# Side-chain replacements in a nanobody against a Cyanophyceae acyltransferase

The target was an acyltransferase family protein from Cyanophyceae, possibly a single domain of it.

Target sequence: MGSFAAFSANSALSWPPDPRTLAQLLLTLFQTEVWVEGKEHVPAGPLVVVSNHRSFLDAPVLIAGLDRPIRFACHYYLAQVPLLREIALALDCIPLKQGSRQQIHFFRQAQASLAAGVGVGIFPEGAEQITRETSPGEVGRFQPGFAHLALAAAVDPLPILPVAVWAQEEWRGMDIPMAFFRWFDPTEPRFQQEGGHPVVLYRRVVLRVGSPLWVGRKQRQGSRRERMQVIQELTAAAREQVRLGLAER

Starting nanobody, numbered sequentially along the chain: EVQLVESGGGLVQPGGSLRLSCAASGFTYSIYLASWVRQAPGKGLEWVATIDTSGMGVDYVDSVKGRFTISRDNAKKSLYLQMNSLRAEDTAVYYCAADEMWFAVEPKASVYRGQGTLVTVSS

Computed backbone of the complex, before any changes:
């Protein structure tokens, strides 16, 4: 590994890097070590990854650790802040903001990504979870959006892959004042509070890959009520797999 | 205007070979990932293969491993699928798909899929 010129001659290190390369560079910058348990559970092809969410590093950790092309849903406010916007775009993230129009846009882009062989990542605890101080073993309620996405997808079969992101060693950075975020997006309700946005950085993190939950013809057929029951079962099963992965120590 | 145009489909006997091509045009930035997906009659979409920018990051669905080879020519903005030892279950419309690598200042669609080319494997 040599000079800048040597990197520019290597497609893996050329700028702009692909999302997997950028994820690795971010982990190196933050000195984050990633271990993966159950990697044999990761299916080939497009998939819906769901996990608990505590850090800005969760998407890079999952992309790098699973070593798969995964487009994570990310908070729309990242698209408003210079530099963070460019990082999110270079990670191939799909912006998500609350509201029916923005959810439809996200849903369509996620569907198109799956149909093109690209994975989609969702943090089903919701955007507010990362703004709260949480412990490494904590997992909140899962919203069912990822299960709705999987049932509606054209790809057949399609796996939902639950992954627990367990912080074995972490440190707490300085809170980012909410006023900073309000300056770039004054309409976002999450930024109207006083105080700071917690920053959790991982030194060592273990990805515990759960068993895939397959969505095929069986899950998609039936009445509207039967499909809603499937969505509820998938949501509960995914959360339980993440909870168990976090409980394993 | 972004376009992906597949070609090379046709009728072939079991055990035969075909090479599919996909010509990409109208992209502002590099194509980060390129894929082949297929849809057999009466079935959902099945992912077949993906190749990254470097050409070394390839992955295949299990049913085609060892028989199909995905490749790309970044200078020609072309994607290829070499299909050998074809079987009746490979009969499908084959689509190429691309995810554009971009540093755009504004949101836009980054994933595209072509119109497809029909492959029929039959005696």
């Amino acid at each position: 590994m040599g000079s800048f010129a040597a990197f520019s001659a290597n497609s893996a290190l050329s700028w702009p890097p692909d999302p997997r390369t950028l994820a690795q560079l971010l982990l190196t910058l933050f000195q984050t070590e990633v271990w993966v348990e159950g990697k044999e559970h990761v299916p080939a092809g497009p998939l819906v990854v769901v996990s608990n969410h505590r850090s800005f590093l969760d998407a890079p950790v999952l992309i790098a650790g699973l070593d798969r092309p995964i487009r994570f849903a990310c908070h729309y406010y990242l698209a408003q802040v210079p530099l963070l916007r460019e990082i999110a775009l270079a990670l191939d993230c799909i912006p998500l903001k609350q509201g029916s129009r923005q959810q439809i846009h996200f849903f369509r882009q996620a569907q198109a990504s799956l149909a093109a062989g690209v994975g989609v990542g969702i943090f089903p605890e919701g955007a507010e979870q990362i703004t709260r101080e949480t412990s490494p073993g904590e997992v909140g309620r899962f919203q069912p959006g990822f299960a709705h996405l999987a049932l509606a997808a054209a790809v057949d079969p399609l796996p939902i892959l639950p992954v627990a992101v367990w912080a074995q060693e972490e440190w707490r950075g300085m809170d980012i004042p909410m006023a900073f975020f309000r300056w770039f997006d004054p309409t976002e309700p999450r930024f109207q509070q006083e105080g700071g946005h917690p920053v959790v950085l991982y030194r060592r993190v273990v990805l515990r890959v759960g068993s895939p939950l397959w969505v095929g013809r069986k899950q998609r057929q039936g009445s509207r009520r039967e499909r809603m029951q499937v969505i509820q079962e998938l949501t509960a099963a995914a959360r339980e797999q993440v909870r168990l992965g976090l409980a394993e120590r | 205007e972004v376009q992906l145009v597949e070609s090379g489909g046709g009728l072939v006997q079991p055990g035969g070979s075909l090479r599919l091509s996909c010509a990409a045009s109208g992209f502002t930035y590099s194509i980060y990932l390129a894929s082949w997906v297929r849809q057999a009659p009466g079935k959902g979409l099945e992912w077949v293969a993906t190749i990254d920018t470097s050409g070394m990051g390839v992955d295949y669905v299990d049913s085609v491993k060892g028989r199909f080879t995905i490749s790309r020519d970044n200078a020609k903005k072309s994607l290829y699928l070499q299909m050998n030892s074809l079987r009746a279950e490979d009969t499908a419309v084959y689509y190429c798909a691309a995810d554009e690598m971009w540093f755009a200042v504004e949101p836009k669609a980054s994933v595209y899929r072509g119109q497809g080319t029909l492959v029929t494997v039959s005696s």

All structures and binding outcomes here were predicted from modelled interfaces, and none was measured.

1. With S110Q in the binder's CDR3, predicted affinity fell far below that of the starting design, the initial baseline. S110 had formed a hydrogen bond with target R71, and the variant could not be placed reliably on the target. Glutamine can also form hydrogen bonds, so its greater length may have been the difficulty. The baseline stood.

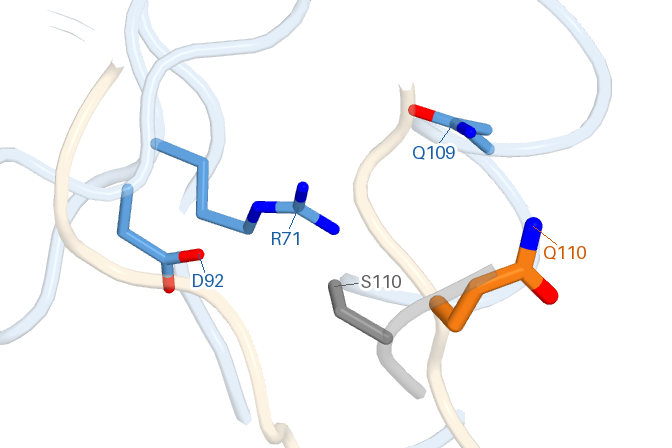
S110Q overlaid on the baseline pose, with the old side chain in gray, the new one in orange, and target R71, D92 and Q109 in blue. These views use one predicted model apiece and draw its polar contacts as dashes; the text goes by what most predictions agree on, which may be fewer bonds.

2. The design pairing S35N in CDR1 with F103I in CDR3 greatly underperformed the baseline in predicted binding. Binder S35 had hydrogen-bonded to the backbone of target A116, while F103 had rested against target P16. No dependable complex emerged, and both replacements were dropped. Asparagine might have crowded the backbone contact, or isoleucine might have covered the proline poorly, but their effects could not be separated.

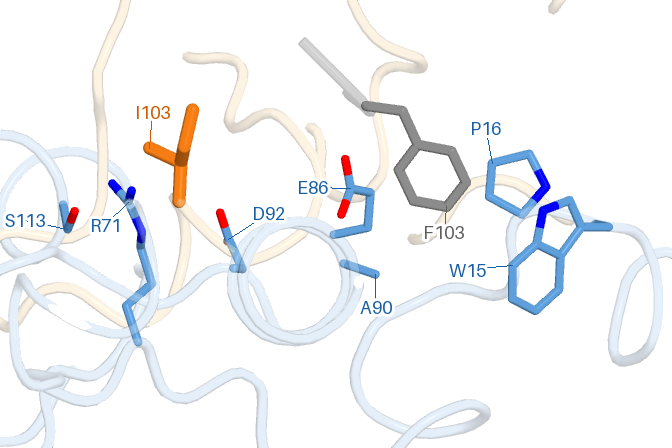
F103I overlaid on the baseline pose, with target residues including W15, P16 and A90.

3. For the binder carrying S35L in CDR1 and D52G in CDR2, modelled association was strongly disfavored relative to the baseline. Leucine lacked the hydroxyl that S35 had offered to target A116. Glycine removed the salt bridge from binder D52 to target R20, along with a possible repulsion from target D18. The resulting pose was uncertain, and either lost bond could have mattered. Neither replacement was kept.

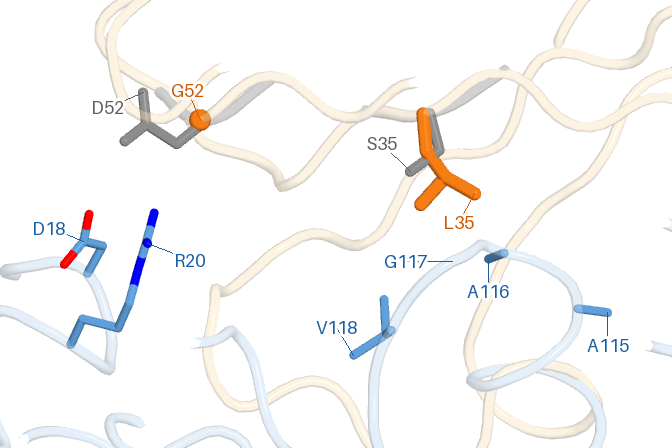
S35L and D52G overlaid on the baseline pose, with target residues including D18, R20 and A116.

4. Per the model, binding after K108S and S110M, both in CDR3, moved sharply downward. Binder K108 had only grazed target Q109, whereas S110 had made a hydrogen bond to target R71 that methionine was ill suited to replace. That suggested position 110 as the sensitive one, although the paired change and the lack of a trustworthy pose left this open. The baseline was unchanged.

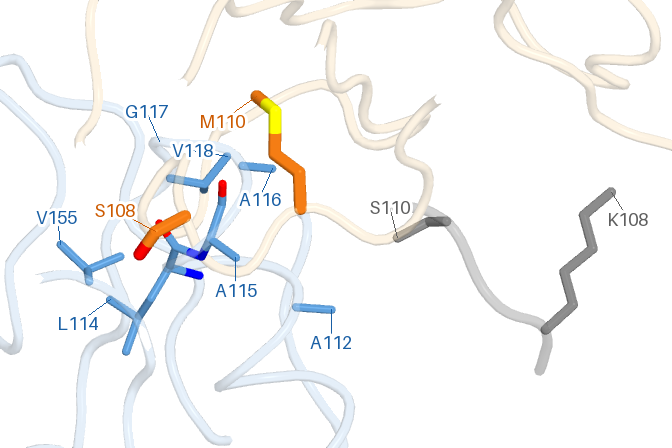
K108S and S110M overlaid on the baseline pose, with target residues including A112, A115 and A116.

5. D99S in CDR3 left predicted affinity about as it was. Binder D99 had sat near another negative charge, target D92, and serine made only glancing contact with that residue. Relieving a repulsion often helps, but this one may have been weak or offset by other effects. D99 stayed.

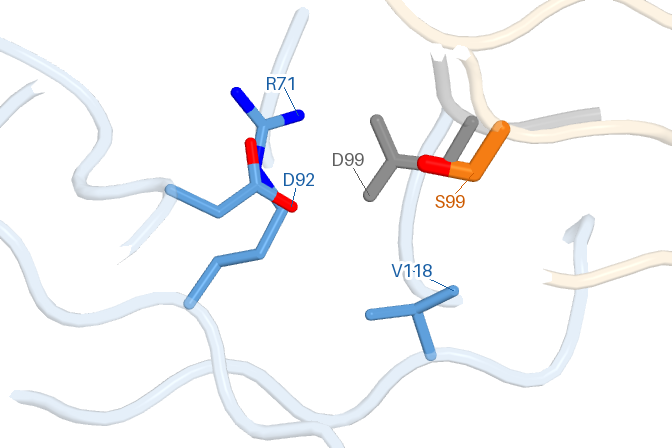
D99S with target R71, D92 and V118.

6. The Y32W change in CDR1 seemed to help, giving stronger predicted binding. Tyrosine had lain against target D18 and P19, and tryptophan kept the same partners, so no new contact accounted for the gain. Aromatic faces stack well on proline, and the broader indole ring plausibly covered this patch more fully. The Y32W design became the baseline.

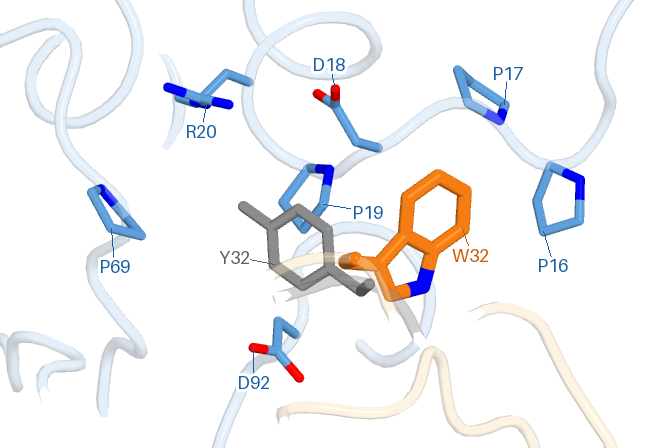
Y32W with target residues including D18, P19 and P69.

7. When the binder carried P107S in CDR3, its computed affinity held roughly steady. Proline had just brushed target Q109, and serine found no lasting partner. The position appeared peripheral, with little need for proline's rigidity. The replacement was not carried forward.

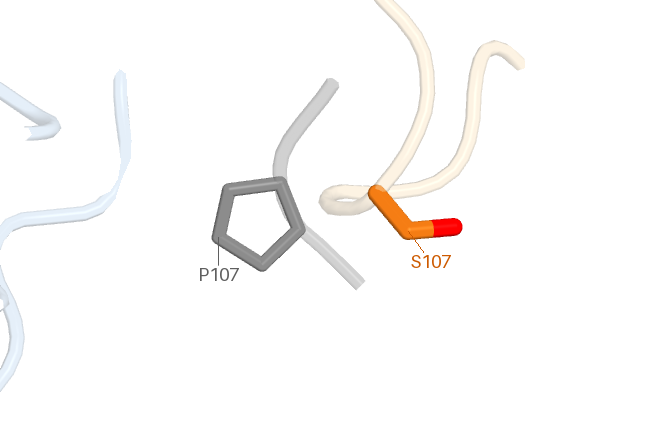
P107S, with the earlier binder overlaid on the new pose.

8. The D99G variant underperformed the baseline in predicted binding. Glycine removed the CDR3 charge beside target D92 and made no persistent contact of its own. Serine had removed the same charge without penalty in design 5, so the cost more likely came from having no side chain, which can loosen a loop. D99 was again retained.

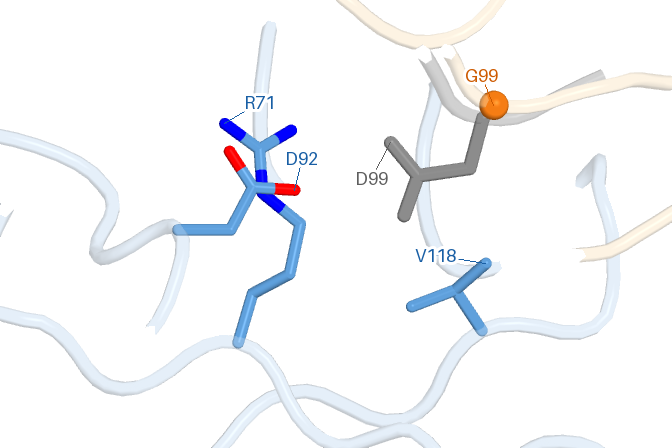
D99G with target R71, D92 and V118.

9. With W102P and V111D in CDR3, predicted association was heavily disfavored against the baseline. Binder W102 had leaned on target L89, and V111 on target A112 and S113, all in helices. The model found no convincing arrangement for the variant. Proline could have distorted the loop, and aspartate could have put a charge where a small nonpolar group had fitted. Both were discarded.

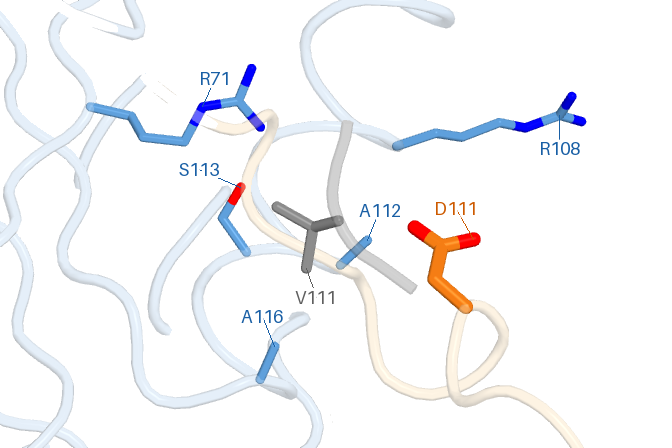
V111D overlaid on the baseline pose, with target residues including A112, S113 and A116.

10. After W102M and F103M in CDR3, modelled binding moved upward. Binder M102 kept the contact with target L89. F103 had by then been touching target P16 and L89, and M103 retained P16, while the neighboring binder M101 gained a contact with target D18. Flexible methionines may have let the loop settle more closely than the rigid rings had, though neither replacement was tested alone. Both joined Y32W in the baseline.

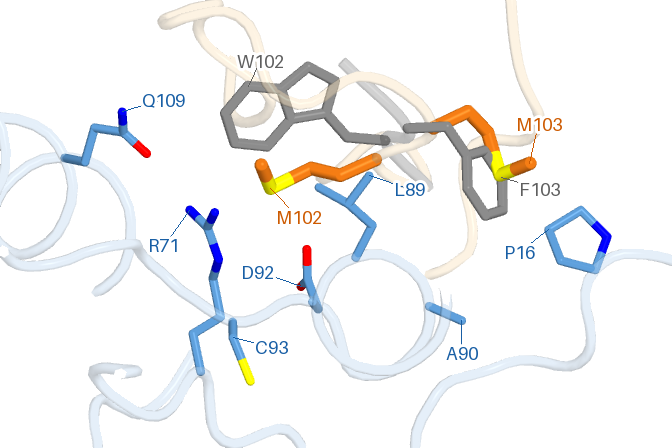
W102M and F103M with target residues including P16, L89 and A90.

11. M103E in CDR3 greatly weakened predicted affinity. Methionine had nestled against target P16, and the glutamate design had no well-defined binding position. Phenylalanine and methionine had both been accommodated here, which suggested that this proline needed a nonpolar partner. Burying a carboxylate against it would strip away water with little in return. M103 remained.

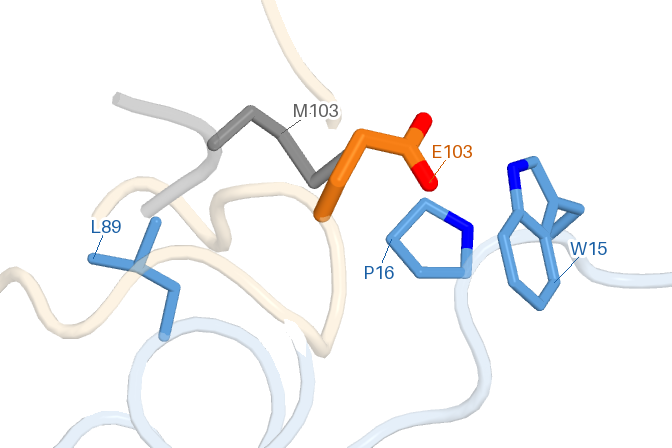
M103E overlaid on the baseline pose, with target W15, P16 and L89.

12. Combining W32Y in CDR1 with M101D in CDR3 seemed to hurt predicted binding badly. In the baseline, binder W32 had covered target D18, P19 and P69, and M101 had met target P16 and D18. The variant's placement was unreliable. Tyrosine reversed an earlier gain, and aspartate would have traded nonpolar contact for a like charge near target D18, so both may have contributed. The baseline held.

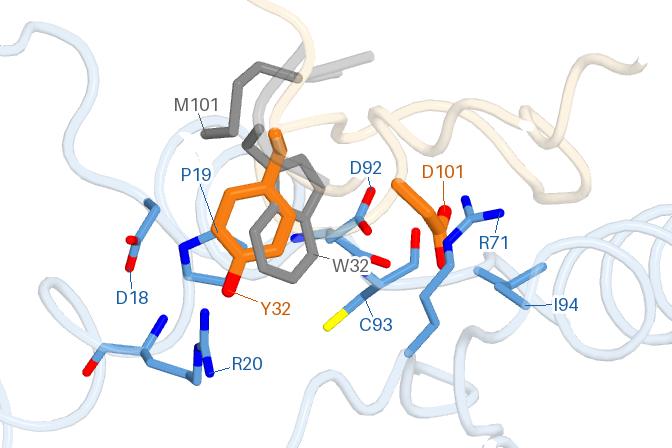
W32Y and M101D overlaid on the baseline pose, with target residues including D18, P19 and D92.

13. With W32Y in CDR1 and S110L in CDR3, expected affinity fell steeply. The design shrank the ring beside target D18, P19 and P69 and removed the hydroxyl that had bonded to target R71, yielding no credible pose. Leucine's share was not isolated, but the result matched those of the other designs with a larger residue at binder position 110. Neither replacement was adopted.

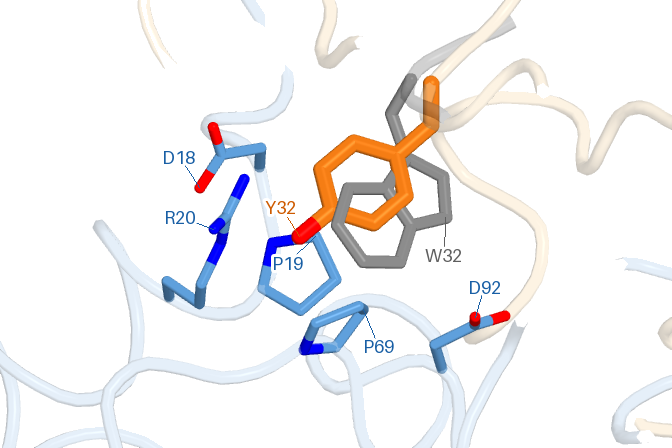
W32Y overlaid on the baseline pose, with target residues including D18, P19 and P69.

14. The E100Q variant outperformed the baseline in predicted binding. This CDR3 glutamate had made marginal contact with target D92, and glutamine had no consistent target partner, so direct contacts did not explain the gain. Removing a negative charge near that aspartate while preserving side-chain size may have eased repulsion. E100Q was kept.

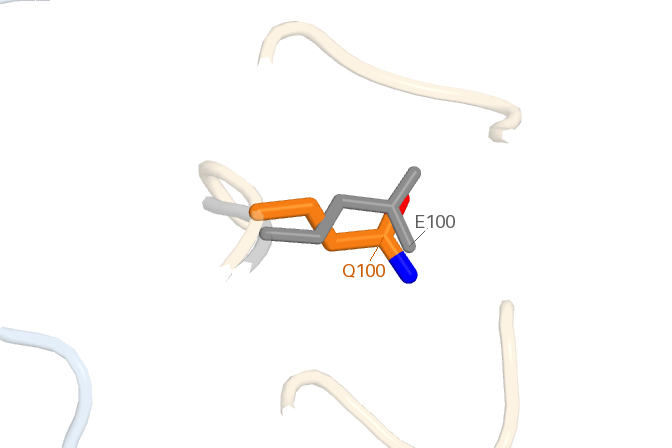
Close-up of E100Q in the binder.

The best design overall carried Y32W, E100Q, W102M and F103M. It was predicted to bind far better than the start, and its interface was modelled with confidence.

Final sequence: EVQLVESGGGLVQPGGSLRLSCAASGFTYSIWLASWVRQAPGKGLEWVATIDTSGMGVDYVDSVKGRFTISRDNAKKSLYLQMNSLRAEDTAVYYCAADQMMMAVEPKASVYRGQGTLVTVSS

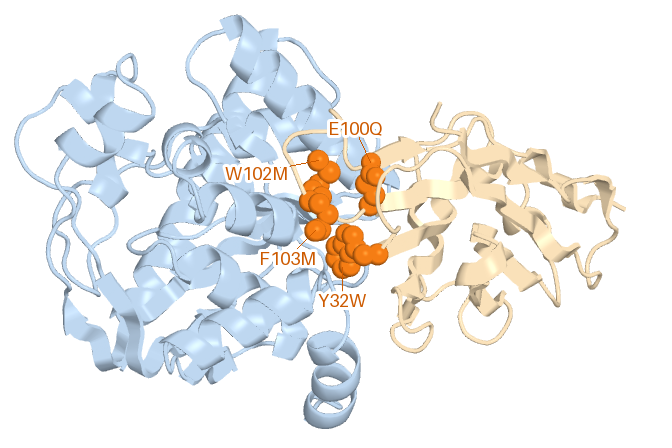
The whole final complex, with the target in pale blue, the binder in pale orange and the side chains that differ from the start as orange spheres.

The predictions favored nonpolar coverage of the target's exposed loop prolines. That meant tryptophan at binder position 32, against target D18, P19 and P69, and methionines at binder positions 101 and 103 around target P16. Binder M102 accompanied M103, although it was not among the final contacts. Binder L33, A97, V105 and V111 added packing against target P69, A116, R85 and S113, respectively.

The framework also carried part of the modelled interface, though it was never varied. Binder L45 lay against target A115, A154 and V155 and made backbone hydrogen bonds with A154 and D156, while binder W47 covered target A44, G45, P46 and G117.

For polar contacts, the predictions favored a small serine at binder position 110, bonded to target R71 and D92. They also supported keeping binder S35 at the backbone of target A116 and binder D52 beside target R20, although that evidence came from paired replacements. At binder position 100, neutral glutamine was preferred to glutamate. The binder changes to avoid, by these predictions, were larger side chains at 110, glycine at 99 and an acidic residue at 103, and, less certainly, acidic residues at 101 or 111 and proline at 102.